# Shaping a minibinder for osmotically inducible protein C

The target is osmotically inducible protein C from Xanthomonas.

Target sequence: MLGALGACTAITVSMVAARKQWPLTAVHVHLHYTQRGAAGTRITRQVELEGTLDDAQRARLLEVADKCPIHRLLTGEVRIETALQGDGDASGAAAGV

Starting binder: SRIAMILLLFLRRAYKYIRNGTLSSREMVRIAYETLRRNGVSDRDIERLVRRYRKKDTISPDDIMDFMNSVVDLLQ

The predicted pose of the binder on its target:
Amino acid sequence: MLGALGACTAITVSMVAARKQWPLTAVHVHLHYTQRGAAGTRITRQVELEGTLDDAQRARLLEVADKCPIHRLLTGEVRIETALQGDGDASGAAAGV
Amino acid sequence: SRIAMILLLFLRRAYKYIRNGTLSSREMVRIAYETLRRNGVSDRDIERLVRRYRKKDTISPDDIMDFMNSVVDLLQ
């Protein structure tokens, strides 16, 4: 199930960006279970967008990730939390010179 | 699951057309019949799902998402 969710997320985001002719060069989707069991299932989805995109474009593509139809298929027992990862930004602990 | 694989197969094929230019309604309908018929969906149900797209020249990403949600509603 995670593989299909990841692929669907990446294709959906890429398709919207292509339609709008936005300069998205790559999409990386990282998924892992944060909860599995009788109390329910929780999945964390981290979306990394590569390209010369502004903040509004990135926010829009993050919204699009939630519209993936496989997301809807998982309703009821699954919570999916989606966030941007990296933002194409090289700043951070590794770059703190 | 069977529904997730159907949706992913359809989405991958639709994306190839959009990535290379446009997806026509004729192409979208063909992909829908090929995918759904193989998975036991009747031609009557398939036509009900695709008929509203037949009049369009091109299929947008929003159209694809709406169609795929309709497929989920039918098969779930």
């Amino acid at each position: 199930m995670l593989g299909a969710l990841g692929a669907c997320t990446a294709i959906t985001v890429s398709m919207v960006a292509a339609r709008k002719q936005w300069p998205l060069t790559a999409v990386h989707v990282h998924l892992h279970y944060t909860q599995r069991g009788a109390a329910g299932t929780r999945i964390t989805r981290q979306v990394e967008l590569e390209g010369t995109l502004d903040d509004a474009q990135r926010a829009r593509l993050l919204e699009v990730a939630d519209k993936c139809p496989i997301h809807r298929l998982l309703t009821g027992e699954v919570r999916i939390e989606t966030a941007l990862q990296g933002d194409g930004d090289a700043s951070g602990a590794a770059a703190g010179v | 699951s069977r529904i997730a694989m159907i949706l992913l197969l359809f989405l991958r094929r639709a994306y190839k057309y959009i990535r290379n230019g446009t997806l026509s309604s004729r192409e979208m309908v063909r992909i829908a019949y090929e995918t759904l018929r193989r998975n036991g969906v009747s031609d009557r149900d398939i036509e009900r799902l695709v008929r509203r797209y037949r009049k369009k020249d091109t299929i947008s990403p929003d159209d694809i998402m709406d169609f795929m949600n309709s497929v989920v509603d039918l098969l779930q």

All structures and binding changes here are computed predictions, unconfirmed by measurement.

## Helices 1 and 4 against the target

Round 1 tries A4→H/I64→R. The binder's A4, on helix 1, rests against target I70, while its I64, on helix 4, meets target M15. Within the binding region, this pair is predicted to strongly disfavor binding. No reliable bound arrangement emerges. Putting a charge against the nonpolar target M15 is a plausible cause, though the histidine could share the blame.

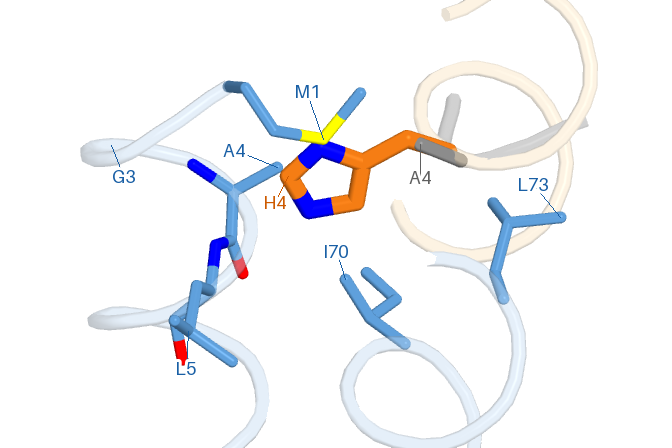
A4→H overlaid on the parent's pose, with the old side chain in gray, the new one in orange and target residues, including M1, A4, I70 and L73, in blue. Each close-up shows one of several predicted models, with close polar atoms joined by dashes; the description keeps to bonds found in a majority of the models.

Round 2 changes only the alanine beside target I70, with A4→Y. Introduced into this binder, it improves predicted binding and joins the parent sequence, the best design so far. Tyrosine reaches target M1, A4, I70 and L73, and binder L8 gains contact with target C8 and I70. In this setting, the ring probably helps by covering more nonpolar surface.

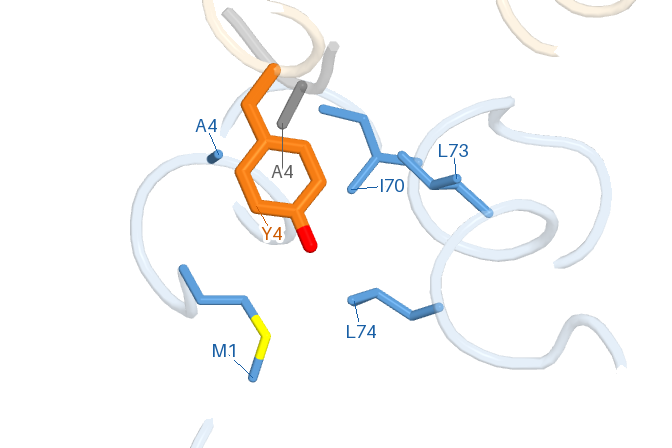
A4→Y beside target M1, A4, I70, L73 and L74.

Round 3 brings Y15→I/I18→V. Binder Y15 lies across target I11, S14 and M15, and binder I18 touches target M15 and R19. The pair likely disfavors complex formation, by a wide computed margin, and is dropped. The binder cannot be placed with confidence. Both replacements are smaller, so they may fall short of the surface around target M15.

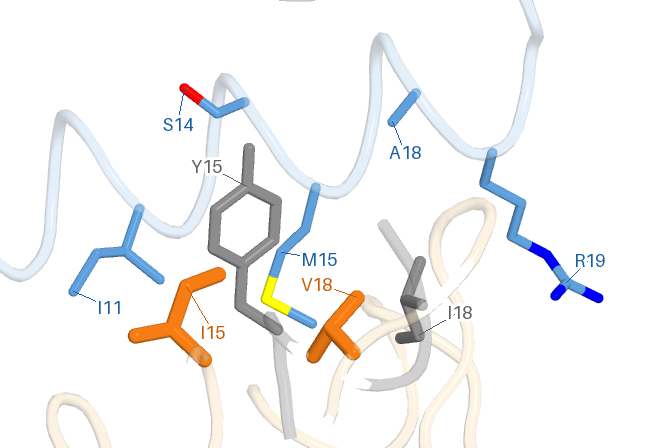
Y15→I/I18→V with target I11, S14, M15, A18 and R19.

Round 4 tests L7→K/M65→F, where the leucine contacts target I70 and the methionine contacts target T12 and P69. The predicted verdict: strongly affinity-reducing, so the parent sequence stands. There is no dependable complex to inspect. Lysine may be costly to bury, and a rigid phenyl ring may not fit where methionine can bend.

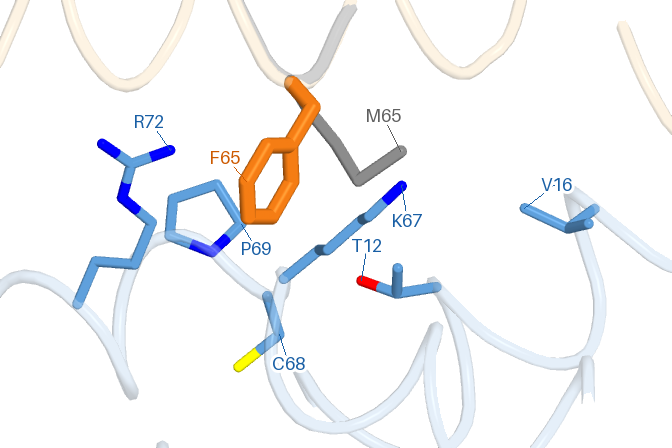
M65→F overlaid on the parent's pose, near target T12, K67, C68 and P69.

## Around target P69, R72 and L73

Round 5 makes I31→L/V72→I. Binder I31, on helix 2, has no lasting target contact, and binder V72 only grazes target L73. I'd call this a predicted winner for binding, and both mutations carry forward. The new isoleucine sits against target P69 and L73, while the leucine stays out of the interface. Isoleucine's extra carbon may fill a gap, but neither mutation is tested alone.

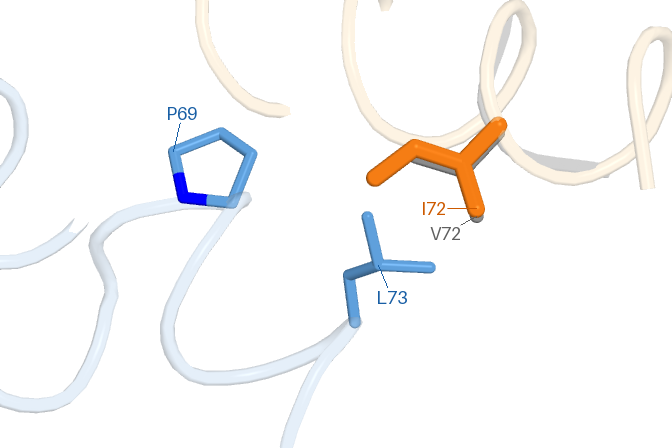
V72→I next to target P69 and L73.

Round 6 introduces N69→W/Q76→E. Binder N69 leans on target R72, and the binder's terminal Q76 on target L73. These interface mutations are expected to sharply disfavor binding and are discarded. The bound position becomes uncertain. Tryptophan may crowd a site suited to a small polar group, or glutamate's charge may sit poorly against leucine.

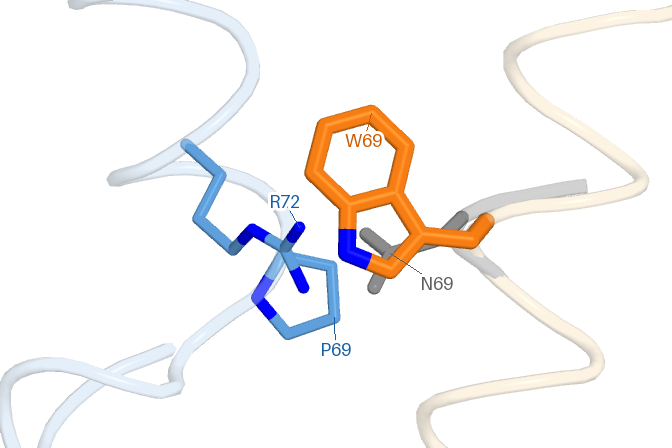
N69→W with target P69 and R72.

Round 7 pairs I3→L/T58→I. Binder I3 touches target L73, whereas binder T58 lies in a loop without a stable target partner. Together the mutations improve modelled binding, and both enter the parent sequence. Leucine still meets target L73 and the loop residue still has no partner, so the contacts don't explain the gain.

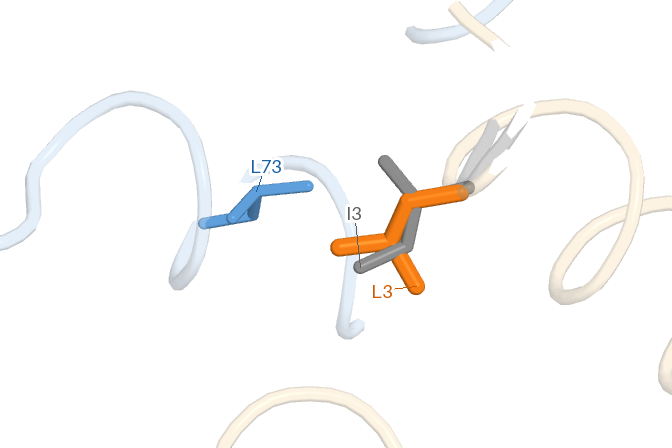
I3→L beside target L73.

## Binder position 4 and the periphery

Round 8 tries Y4→A/D57→E. The tyrosine covers target M1, A4, I70 and L73, while binder D57 is a loop residue off the interface. In the prediction, the pair heavily disfavors complex formation and is set aside. Alanine keeps only target I70. Binder L8 loses target I70 and binder Q76 loses target L73, although binder N69 gains a backbone hydrogen bond with target R72. Lost packing plausibly contributes.

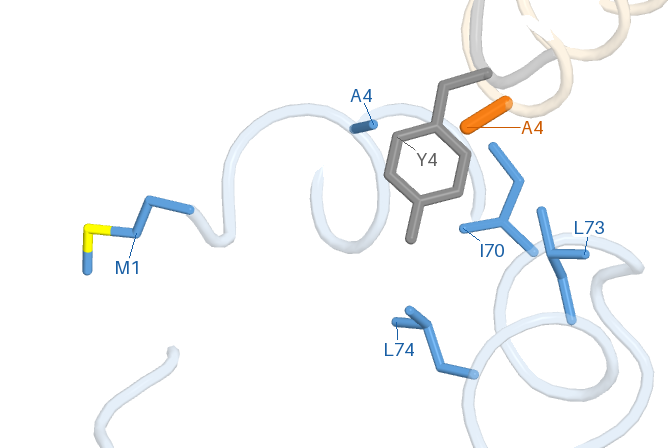
Y4→A among target M1, A4, I70, L73 and L74.

Round 9 removes the same ring through Y4→A/E27→D, also changing a helix 2 glutamate that makes no regular target contact. The computed annotation is strongly affinity-reducing, and the parent sequence holds. Alanine merely brushes target I70 and L73, and binder L8 again lets go of target I70. New hydrogen bonds between binder N69 and target R72 apparently cannot compensate.

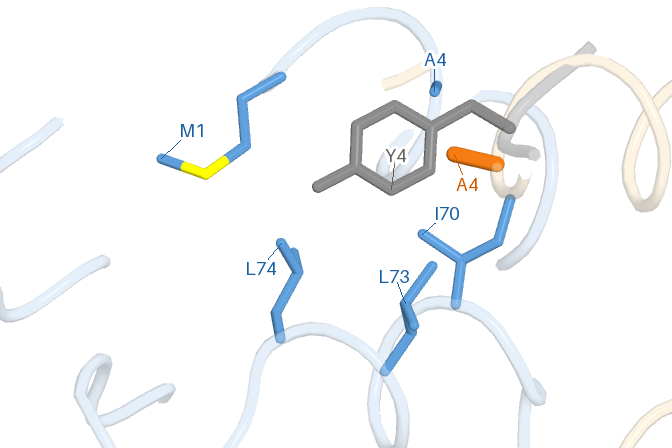
Y4→A with target M1, A4, I70, L73 and L74 nearby.

Round 10 combines Y4→A/R19→K, replacing that tyrosine and a helix 1 arginine that skims target A18. I'd call it a predicted loser by a long way, and it is not kept. Lysine skims the same residue, while alanine only lightly meets target A4, I70 and L73. Binder L8 and Q76 lose the same contacts as in round 8, again suggesting looser packing.

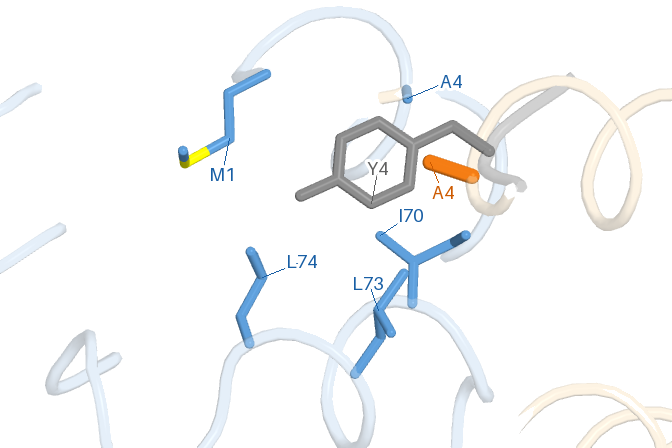
Y4→A facing target M1, A4, I70, L73 and L74.

## Along helix 1 and the loop before helix 4

Round 11 tests R19→K/D57→E, at the arginine bordering target A18 and the aspartate outside the interface. The pair has a roughly neutral influence on predicted binding, leaving the parent sequence in place. Lysine keeps the faint contact, and glutamate finds no steady one. Both mutations preserve charge, which probably makes them easy to tolerate.

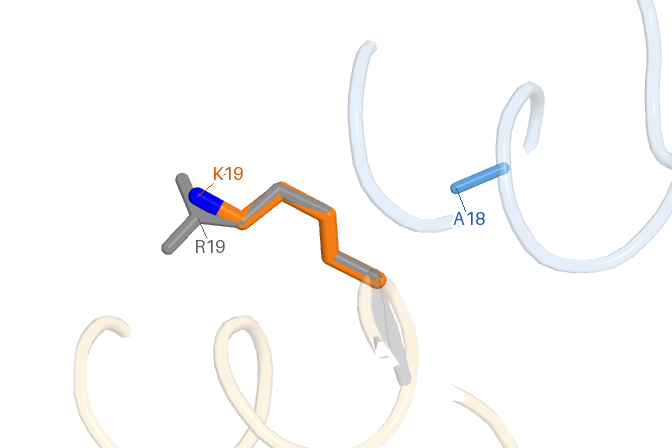
R19→K near target A18.

Round 12 isolates R19→K at that glancing contact with target A18. Introduced alone, it has essentially no effect on modelled binding and is not adopted. Lysine behaves much like arginine, while binder I18 picks up target A18 and binder Q76 releases target L73. This points to the missing tyrosine as the problem in round 10.

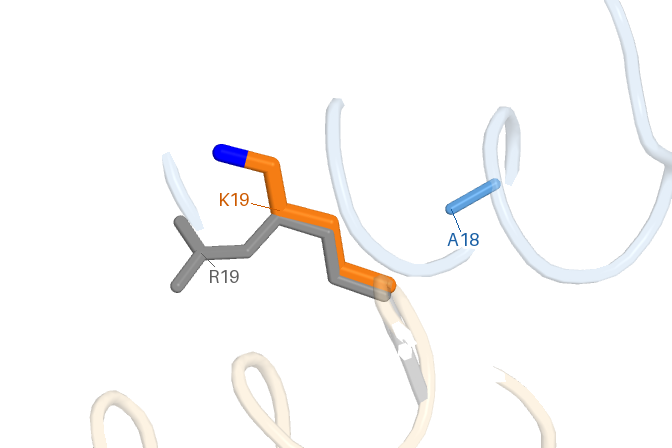
R19→K alongside target A18.

Round 13 makes L7→M/L11→R. Binder L7 now only just reaches target I70 and L73, but binder L11 nestles among target C8, I11 and M15. The pair likely disfavors complex formation, with a large predicted loss, and is dropped. No trustworthy complex results. I suspect the arginine, since a charge is hard to accommodate among those nonpolar neighbors, but its effect is not isolated.

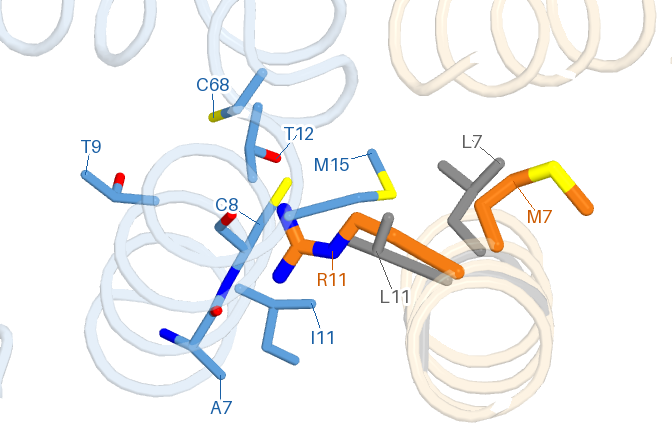
L7→M/L11→R overlaid on the parent's pose, with target residues including A7, C8, I11 and M15.

Round 14 tests D57→E alone, at the loop position with no settled target contact. It comes out about affinity-neutral in the prediction, so aspartate stays. Glutamate makes no lasting contact either, which implicates Y4→A in round 8.

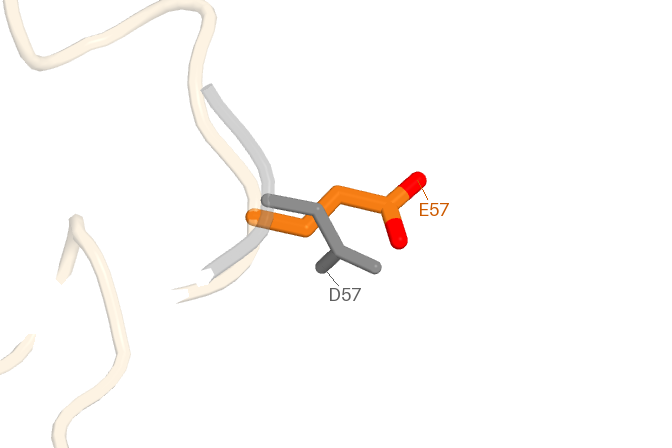
D57→E, with no target residue close enough to draw.

## Both ends of helix 1 and the middle of helix 4

Round 15 tries Y4→A/K16→E. The tyrosine still spans target M1, A4, I70 and L73, and binder K16, on helix 1, has no consistent target contact. I'd call this pair a predicted winner for binding, and both mutations join the parent sequence.

Alanine touches the same patch only lightly. Binder L7 settles onto target I70, binder D62 forms a salt bridge with target K67, and binder M65 trades target P69 for target C68. Packing is lost between binder L8 and target I70, and between binder N69 and target R72. Since Y4→A fares badly with its other partners, K16→E probably makes the difference. Reversing a charge on a very positive helix might change how the binder sits, but no direct glutamate contact explains it.

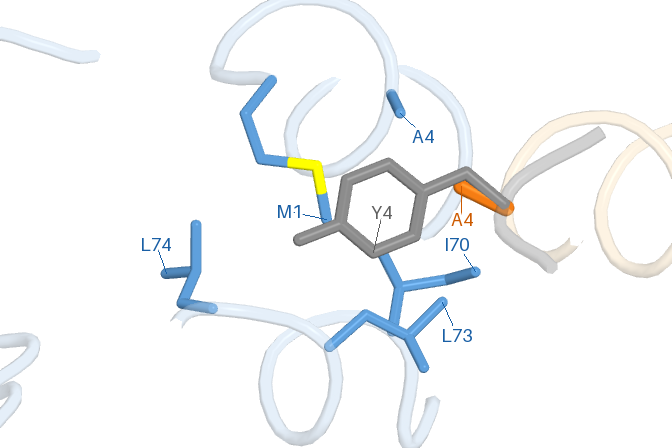
Y4→A set against target M1, A4, I70, L73 and L74.

Round 16 introduces Y15→R, replacing the ring that lies on target I11, S14 and M15. In this part of the binding region, arginine is predicted to greatly disfavor binding, so tyrosine stays. Arginine retains target I11 and M15 but misses target S14. Elsewhere, binder L7, I18 and M65 lose target I70, R19 and K67, respectively, while binder M65 and N69 regain packing against target P69 and R72. A flexible, charged chain seems a poor substitute for a broad ring.

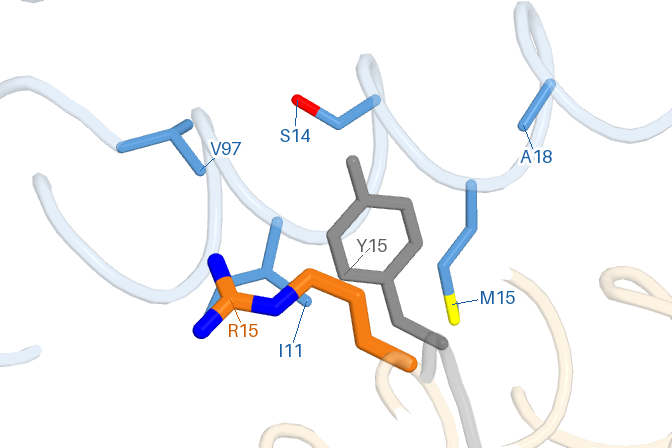
Y15→R with target residues including I11, S14, M15 and A18.

Round 17 tests A4→W/M65→Q. The alanine brushes target M1, A4, I70 and L73, and the methionine rests on target T12, K67 and C68. When introduced, the pair severely impairs predicted binding and is rejected. Despite its size, tryptophan contacts only target A4, and glutamine only target P69. The salt bridge to target K67 disappears, as do backbone hydrogen bonds linking binder N69 and Q76 to target R72. Excess bulk, lost nonpolar packing or both could be responsible.

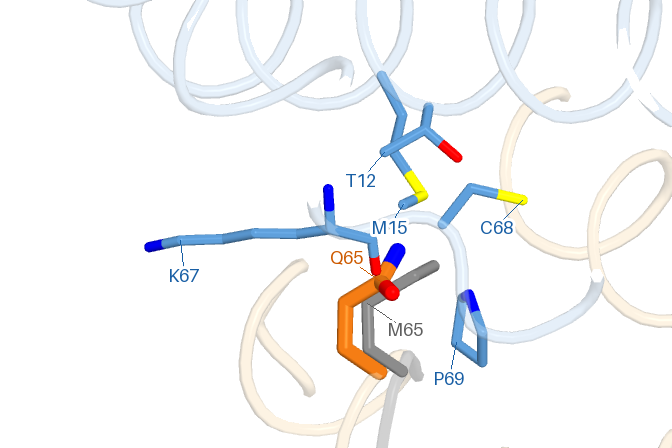
M65→Q near target T12, M15, K67, C68 and P69.

## The whole interface

The best design carries I3→L/K16→E/I31→L/T58→I/V72→I, with position 4 back at alanine. It is predicted to bind far better than the start, through a confidently modelled interface.

Final binder: SRLAMILLLFLRRAYEYIRNGTLSSREMVRLAYETLRRNGVSDRDIERLVRRYRKKDIISPDDIMDFMNSVIDLLQ

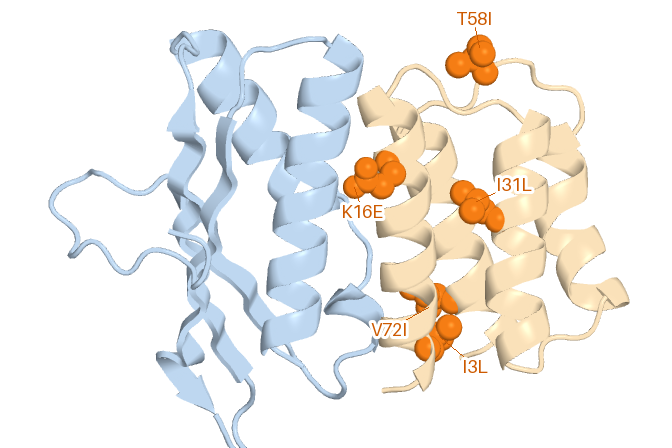
The final complex, with the target in pale blue, the binder in pale orange and side chains that differ from the start as orange spheres.

The predictions favor a largely nonpolar face built from helices 1 and 4. Binder L8, L11, Y15, I18, P61 and I64 cover the target helix bearing C8, I11 and M15, and the evidence for a specific side chain is clearest for the tyrosine at binder position 15. Aliphatic residues at binder positions 3, 7 and 72 suit target P69, I70 and L73, while flexible binder M65 and M68 meet target K67 to P69. Polar groups complete the modelled interface, with binder D62 pairing with target K67, and binder N69, D73 and Q76 engaging target R72.

Binder position 4 depends on context: tyrosine is favored alongside binder K16, yet alanine does well alongside binder E16. Charge-preserving swaps at binder positions 19 and 57 matter little. Although most of the evidence comes from paired mutations, the predictions argue against positive charges at binder positions 7, 11, 15 and 64, smaller side chains at 15 and 18, tryptophan at 4 or 69, and phenylalanine or glutamine at 65.